The target was an antibiotic biosynthesis monooxygenase from Gammaproteobacteria. Its site combined helical and strand surfaces with acidic loop residues, and the binder was an antibody Fv.

Target sequence: MSVYYLSARIRATDTQRLDETRRKLAELATVTRKEPACHLFSAFEDSQRSGDFILWECWEGKAGLEAHHAYRHTREYLAQELTEVVEITELTALLRKEL

Starting design: VH: EVQLVESGGGLVQPGGSLRLSCAASGFTMSDYYMNWVRQAPGKGLEWVGEIRGKKRKGTTHYAESVKGRFTISRDDSKNSLYLQMNSLKTEDTAVYYCARYKLFWPPGEDPDANKMPWGQGTTVTVSS VL: DIVMTQTPLSLSVTPGQPASISCKSSQSVNYYVSLSFLNWVLQKPGQSPQRLIYEASKRDSGVPDRFSGSGSGTDFTLKISRVEAEDVGVYYCMQTLKGFTFGQGTKLEIK

Here is the predicted structure of the unmutated complex.
Amino acid sequence: MSVYYLSARIRATDTQRLDETRRKLAELATVTRKEPACHLFSAFEDSQRSGDFILWECWEGKAGLEAHHAYRHTREYLAQELTEVVEITELTALLRKEL
Amino acid sequence: EVQLVESGGGLVQPGGSLRLSCAASGFTMSDYYMNWVRQAPGKGLEWVGEIRGKKRKGTTHYAESVKGRFTISRDDSKNSLYLQMNSLKTEDTAVYYCARYKLFWPPGEDPDANKMPWGQGTTVTVSS
Amino acid sequence: DIVMTQTPLSLSVTPGQPASISCKSSQSVNYYVSLSFLNWVLQKPGQSPQRLIYEASKRDSGVPDRFSGSGSGTDFTLKISRVEAEDVGVYYCMQTLKGFTFGQGTKLEIK
């Protein structure tokens, strides 16, 4: 029931494979958005730091993120070791009253 | 059958050097991180260091207690892992194990590929 | 530096009774919030170590289902639902997120 927001900074492990990393990360994001517990999964490259990426994520609770890490498409991506985690920031939505 | 066999242990004086080997069989070593772990007599397990697989270009990391004195290397063409130990101290007396490790794997992969086998160990004694 | 702390350091258990071992890490061993790189390793008398549990709760192939792991982040537990004579040995928790770090070990004996 509760939604779970986070952002992650991740970094390419091999700059000589950066084009492959961009493509594979975009493919991961496309498939991840189809997961039943995924509300948001968007990947961006830091325009000031080539090879650094920001993921914006929203899940059906932490259980949704756990399910994400169990999917074959996710584990296949992780097994390639194309990126590593730099920082995770858990987030709380700033709720607005209806205008 | 997946096997790891350590060799090269022995008696050495403080300040001496010794080179350990770990022969791997039954799997392709280049796909795996390889680790050295030691156990002093009557004590617990202590990590010595790692050497990463081909995907991470064989980079190494060491425990602080051995950094600068020990060097891990691998020869994937011989399916062999090595530990060069220099400037040995009495505190380095232990049984030395090699162990393979894989950080991530897809679901449905061969269960044996995911296992973390250990060798039988080789004993190093540093004593004057 | 990640420090792994096990309690108790020694257990004496009647056959058929449960056993529980706690492991606490000085910092989170989670990859990406939810994947815990926490393992349980058994060293039987006179033998090399063998891994029982990986990712906090997943049993390695061939490990009996009386072994179960739980926990996330910094607090982890290994449970043996019914201890058998073959379970004797020293149990270590081991993080694998940043190198390997072992707990002190818990010696399990049959009384």

All structures and outcomes were computed, not measured, with each outcome reflecting how a model judged the predicted interface. Numbering runs sequentially along each chain, not by an antibody scheme.

## Mutant 1

Heavy-chain Y33K and P107E were made together. Y33 had packed against and hydrogen-bonded to target E81, while P107 had rested on target R72 and R75, with a backbone hydrogen bond to R72. Computed against the starting design, the pair was negative for binding. K33 made no lasting contact, and E107 only grazed target A70 and R72. Either loss could have been responsible, and neither change was kept.

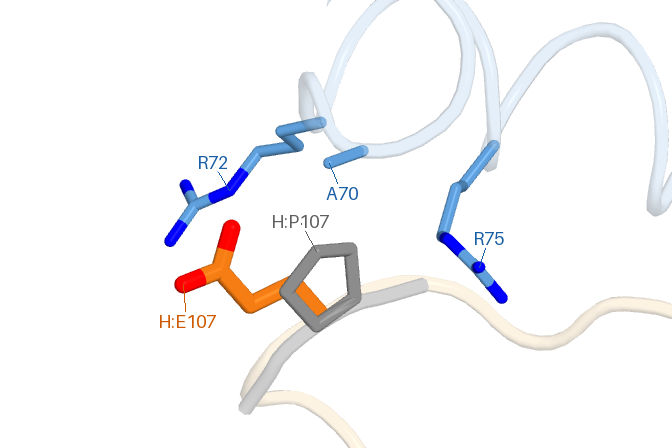
Heavy-chain P107E, with the old side chain in gray, the new in orange, and target A70, R72 and R75 in blue. The close-ups each come from a single predicted structure, whose polar contacts are dashed; the text counts only contacts that most of the models share.

## Mutant 2

Heavy-chain Y33K was next paired with heavy-chain R56Y. Both old residues had touched target E81, and R56 had formed salt bridges to it and target E84. The pair was predicted to be detrimental to binding. Y56 hydrogen-bonded to the target backbone at A79 and Q80, but K33 again lacked a partner. The new bonds apparently could not repay the combined losses, so the starting design stayed.

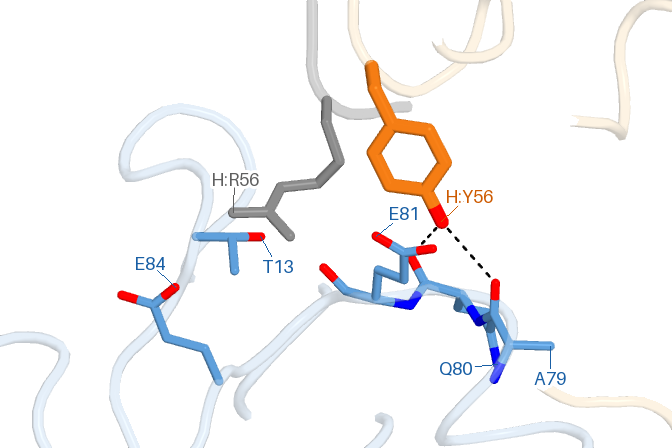
Heavy-chain R56Y near target A79, Q80, E81 and E84.

## Mutant 3

Light-chain L35I replaced a CDR-L1 leucine that had only brushed target H69 and R75. This mutant outperformed the starting design in predicted binding and became the best design so far. I35 packed against target H69. Isoleucine branches closer to the backbone than leucine, which probably placed its nonpolar bulk better against the histidine ring.

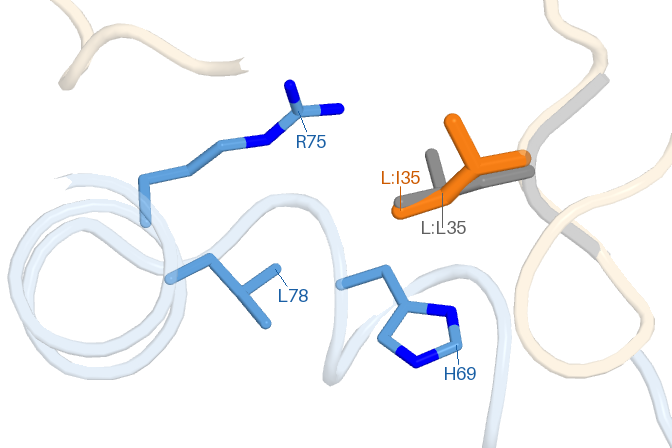
Light-chain L35I near target H69, R75 and L78.

## Mutant 4

Heavy-chain Y33R replaced the CDR-H1 tyrosine that lay against target E81. The change was expected to lower affinity sharply and was dropped. R33 did form a salt bridge with that glutamate, suggesting that a flexible, complementary charge was a poor substitute for a ring that both packed and hydrogen-bonded.

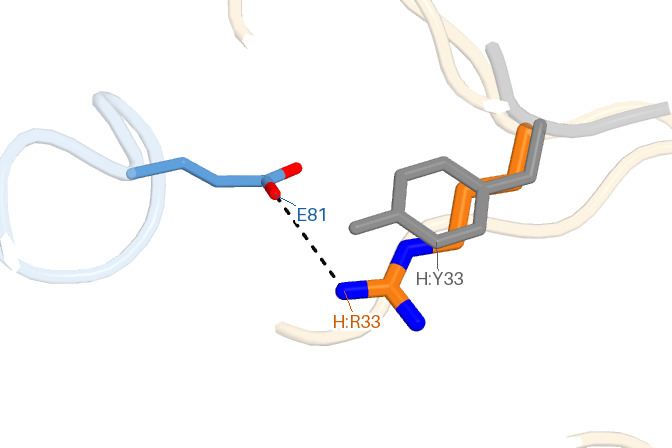
Heavy-chain Y33R beside target E81.

## Mutant 5

Light-chain I35Q put a polar amide where isoleucine had met target H69. On this prediction, binding would be much weaker. Q35 found no stable partner, and heavy-chain F104 and P106 also lost packing. The position seemed to need a compact nonpolar side chain, and I35 was retained.

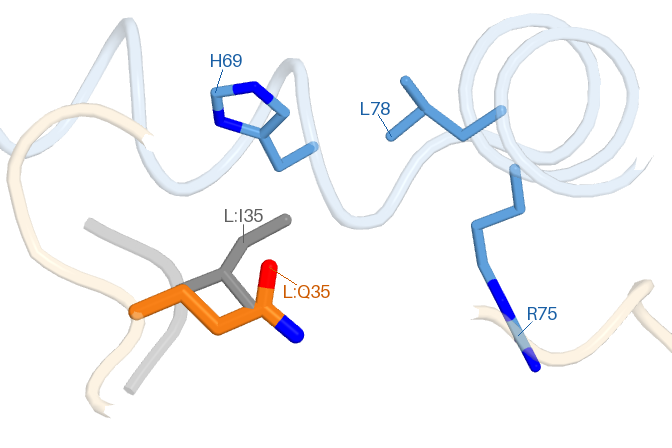
Light-chain I35Q near target H69, R75 and L78.

## Mutant 6

Heavy-chain Y33R and P107Y altered the residues that held target E81 and R72, respectively. Compared with the best design so far, the computed effect on binding was strongly negative. Each new residue only skimmed its partner, and both were discarded. Because Y33R had been very costly alone, the effect of P107Y remained unclear.

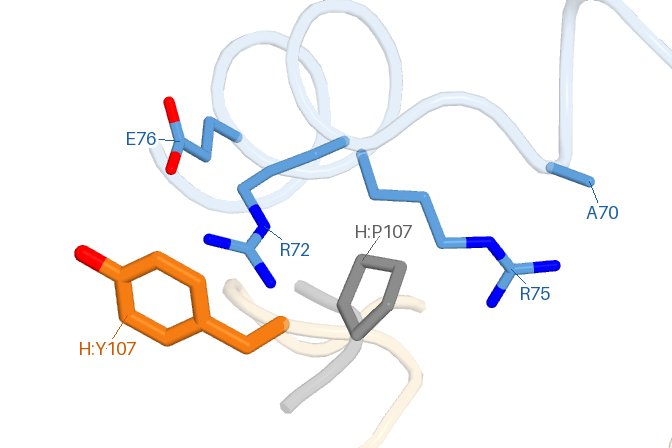
Heavy-chain P107Y near target A70, R72, R75 and E76.

## Mutant 7

Heavy-chain G108E added a side chain where CDR-H3 had scarcely reached target R72. It was predicted to be neutral for binding and was not kept. E108 formed a salt bridge with that arginine, but the cost of stripping water from both charges may have cancelled the gain.

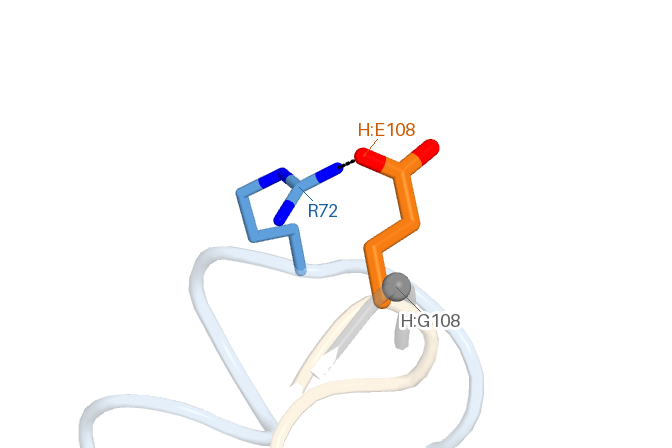
Heavy-chain G108E beside target R72.

## Mutant 8

Light-chain Y32L replaced a CDR-L1 ring that had nestled among target A8, H69, V85 and I88 and hydrogen-bonded to target E57. The mutant underperformed the best design so far in modelled binding and was set aside. L32 touched target H69, L78 and V85 but missed A8, E57 and I88, probably because it was shorter and had no hydroxyl.

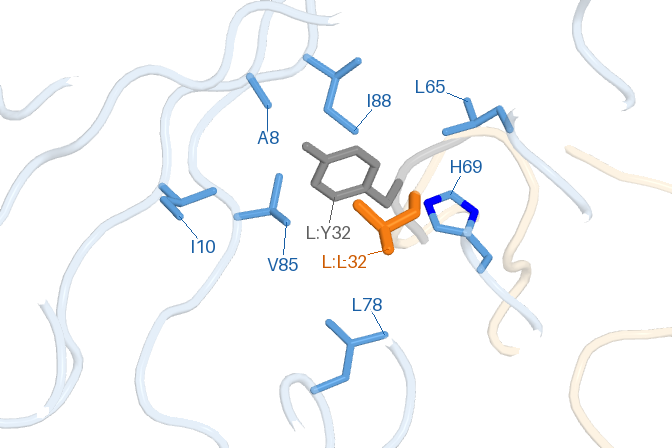
Light-chain Y32L among target A8, H69, L78, V85 and I88.

## Mutant 9

Heavy-chain Y33D and F104Y changed the tyrosine beside target E81 and a CDR-H3 ring lying on target L78 and A79. The pair was expected to reduce affinity greatly and was rejected. Y104 preserved the packing, whereas D33 disengaged and heavy-chain R56 lost its salt bridge to target E84. Repulsion between the new aspartate and target E81 was plausible, although neither change was tested alone.

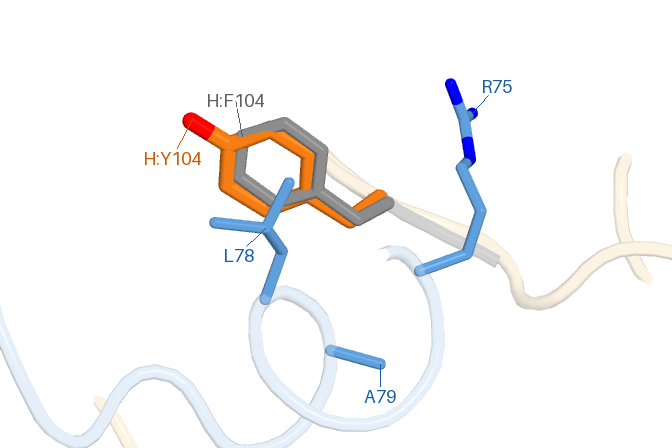
Heavy-chain F104Y near target R75, L78 and A79.

## Mutant 10

Heavy-chain K55A shortened a CDR-H2 lysine that had touched target Q80 and hydrogen-bonded to the backbone of target A79. By the prediction, binding would be about the same. A55 made only glancing contact, so the lysine's interactions seemed dispensable. The change was not carried forward.

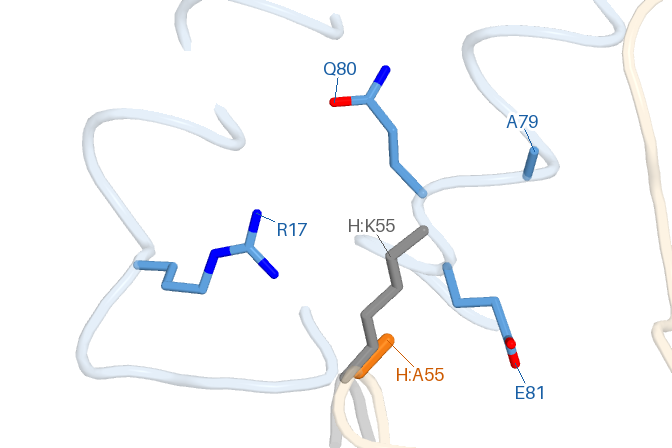
Heavy-chain K55A near target A79, Q80 and E81.

## Mutant 11

Heavy-chain F104E put a carboxylate where the ring had covered target L78 and A79. Against the best design so far, the computed result was strongly negative for binding. E104 still touched both residues and gained a salt bridge to target R75. Holding a charge against this nonpolar patch probably cost more than the bridge returned, and F104 stayed.

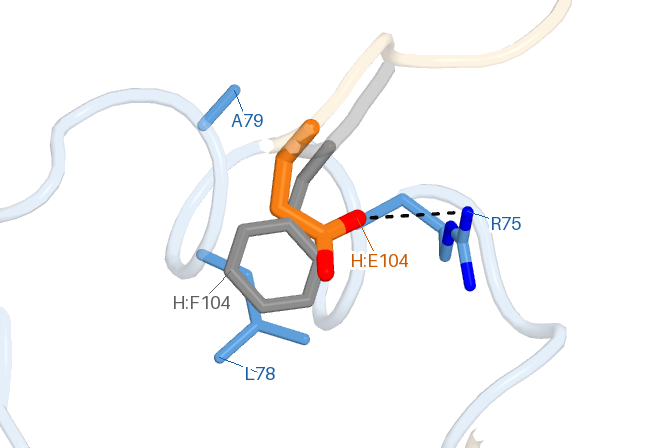
Heavy-chain F104E near target R75, L78 and A79.

## Mutant 12

Light-chain V33Y and S34G changed neighbors in CDR-L1. V33 had touched target L65, while S34 had packed against target E66 and hydrogen-bonded to target H69. The pair was predicted to be highly detrimental to binding and was dropped. The new tyrosine met target K62 and bonded to H69 through its backbone, but the glycine hardly reached E66. Added bulk, a looser loop or both could have been responsible.

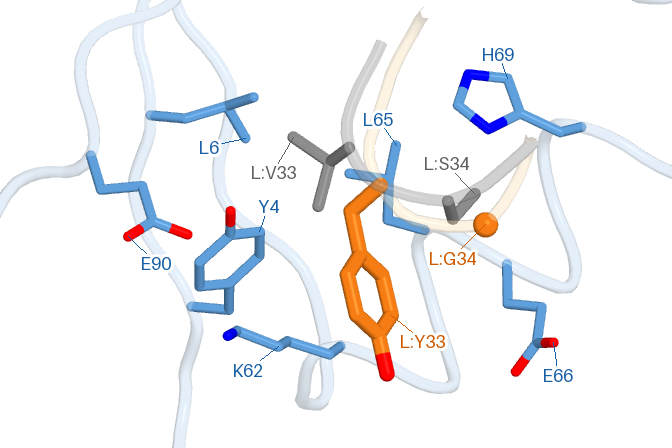
Light-chain V33Y and S34G near target K62, L65, E66 and H69.

## Mutant 13

Heavy-chain R56T accompanied light-chain S34N. The arginine had paired with target E81 and E84, and the serine had met target E66 and H69. This mutant fell far below the best design so far in predicted binding and was discarded. N34 maintained the serine's contacts and added target L65, whereas T56 merely packed against target E81. The lost salt bridges were the likelier cause, though this was not isolated.

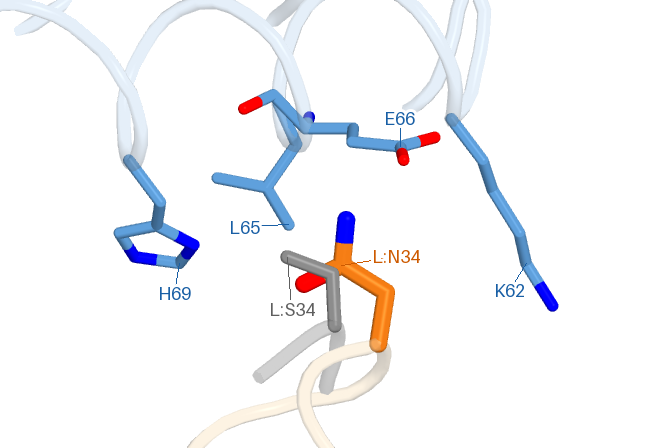
Light-chain S34N near target L65, E66 and H69.

## Mutant 14

Heavy-chain K55P replaced the lysine beside target A79 and Q80 with a rigid ring. It was expected to leave affinity essentially intact. P55 only brushed the target, which, as with alanine, suggested a tolerant position. The lysine was retained.

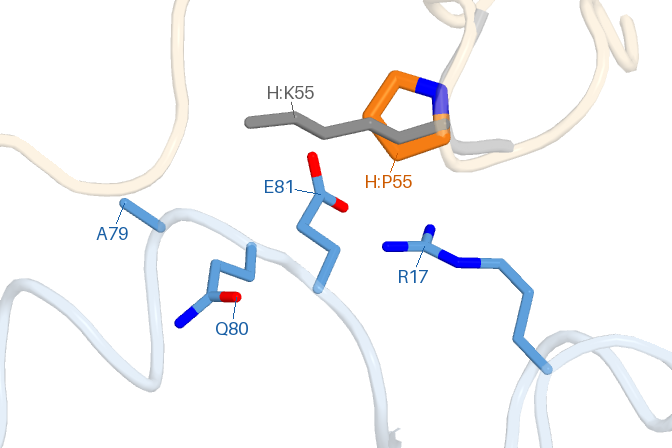
Heavy-chain K55P near target A79, Q80 and E81.

## Mutant 15

Heavy-chain Y33H put a smaller ring where tyrosine had engaged target E81. On this prediction, binding would be weaker, and the change was not kept. H33 hydrogen-bonded to the glutamate but did not pack against it. As with arginine, a polar interaction alone appeared insufficient.

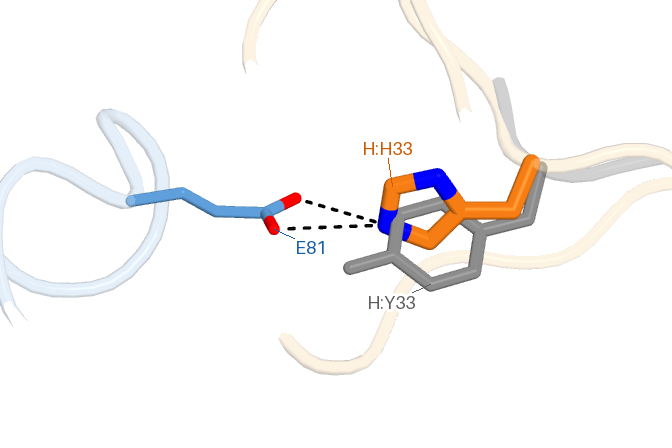
Heavy-chain Y33H beside target E81.

## Mutant 16

Heavy-chain P106I was combined with light-chain Y32G. The proline had lain along target R75, E76 and A79, and the tyrosine had reached target E57 and the nonpolar residues nearby. The mutant roughly matched the best design so far in modelled binding and was not adopted. G32 gave up nearly all the ring's contacts, while I106 extended its packing to target R72. Since Y32L had been unfavorable, gains around I106 may have offset a loss here, but the pairing left that uncertain.

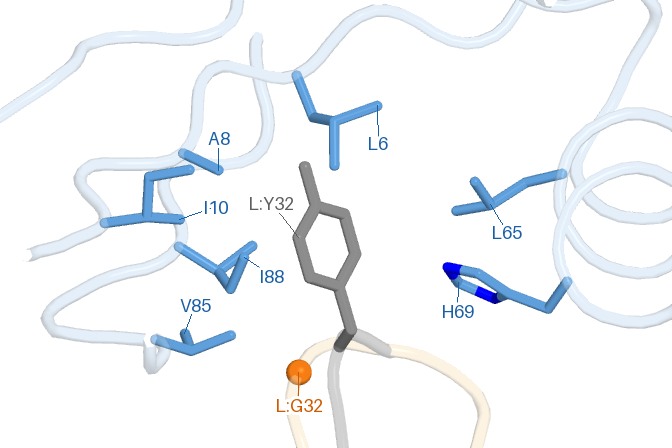
Light-chain Y32G among target A8, H69, V85 and I88.

## Mutant 17

Heavy-chain P106V came with light-chain S34T. The proline had rested on target R75, E76 and A79, and the serine had engaged target E66 and H69. Computed against the best design so far, the pair was positive for binding, and both changes were kept. V106 packed against target R75 and E76. T34 preserved the serine's contacts and also reached target L65, plausibly through its extra methyl group. The contacts revealed no clear advantage for valine, and neither change could be credited alone.

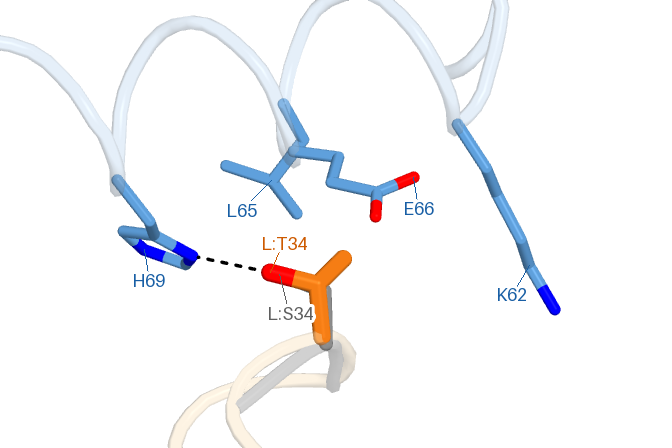
Light-chain S34T near target K62, L65, E66 and H69.

## The resulting design

The best design overall carried light-chain L35I and S34T with heavy-chain P106V, and was predicted to bind far better than the start.

Final design: VH: EVQLVESGGGLVQPGGSLRLSCAASGFTMSDYYMNWVRQAPGKGLEWVGEIRGKKRKGTTHYAESVKGRFTISRDDSKNSLYLQMNSLKTEDTAVYYCARYKLFWVPGEDPDANKMPWGQGTTVTVSS VL: DIVMTQTPLSLSVTPGQPASISCKSSQSVNYYVTISFLNWVLQKPGQSPQRLIYEASKRDSGVPDRFSGSGSGTDFTLKISRVEAEDVGVYYCMQTLKGFTFGQGTKLEIK

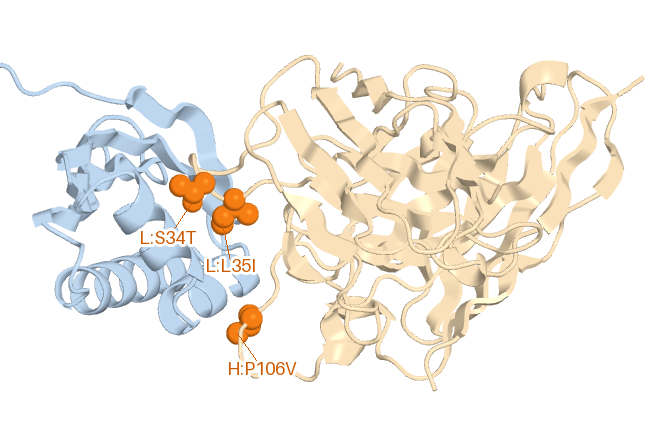
The final complex, with the target in pale blue, the binder in pale orange, and side chains that differ from the start as orange spheres.

## What the predictions favored

At the target's acidic patch, the predictions favored tyrosine at heavy-chain 33, both packing against and hydrogen-bonding to target E81. Arginine at heavy-chain 56 appeared suited to target E81 and E84, although it was changed only in pairs. Along the helical surface, they favored an aromatic ring at heavy-chain 104 over target L78 and A79, and isoleucine at light-chain 35 against target H69. Tyrosine at light-chain 32 was preferred to leucine, though glycine was tolerated alongside heavy-chain P106I. The small branched residues valine at heavy-chain 106 and threonine at light-chain 34 were favored together.

The changes to avoid were those that traded close packing for charge or polarity, even when a salt bridge formed. Mutants replacing heavy-chain P107 or light-chain V33 also fared poorly, though always with a second change. Heavy-chain 55 and 108 accepted the substitutions tried without a predicted gain in binding.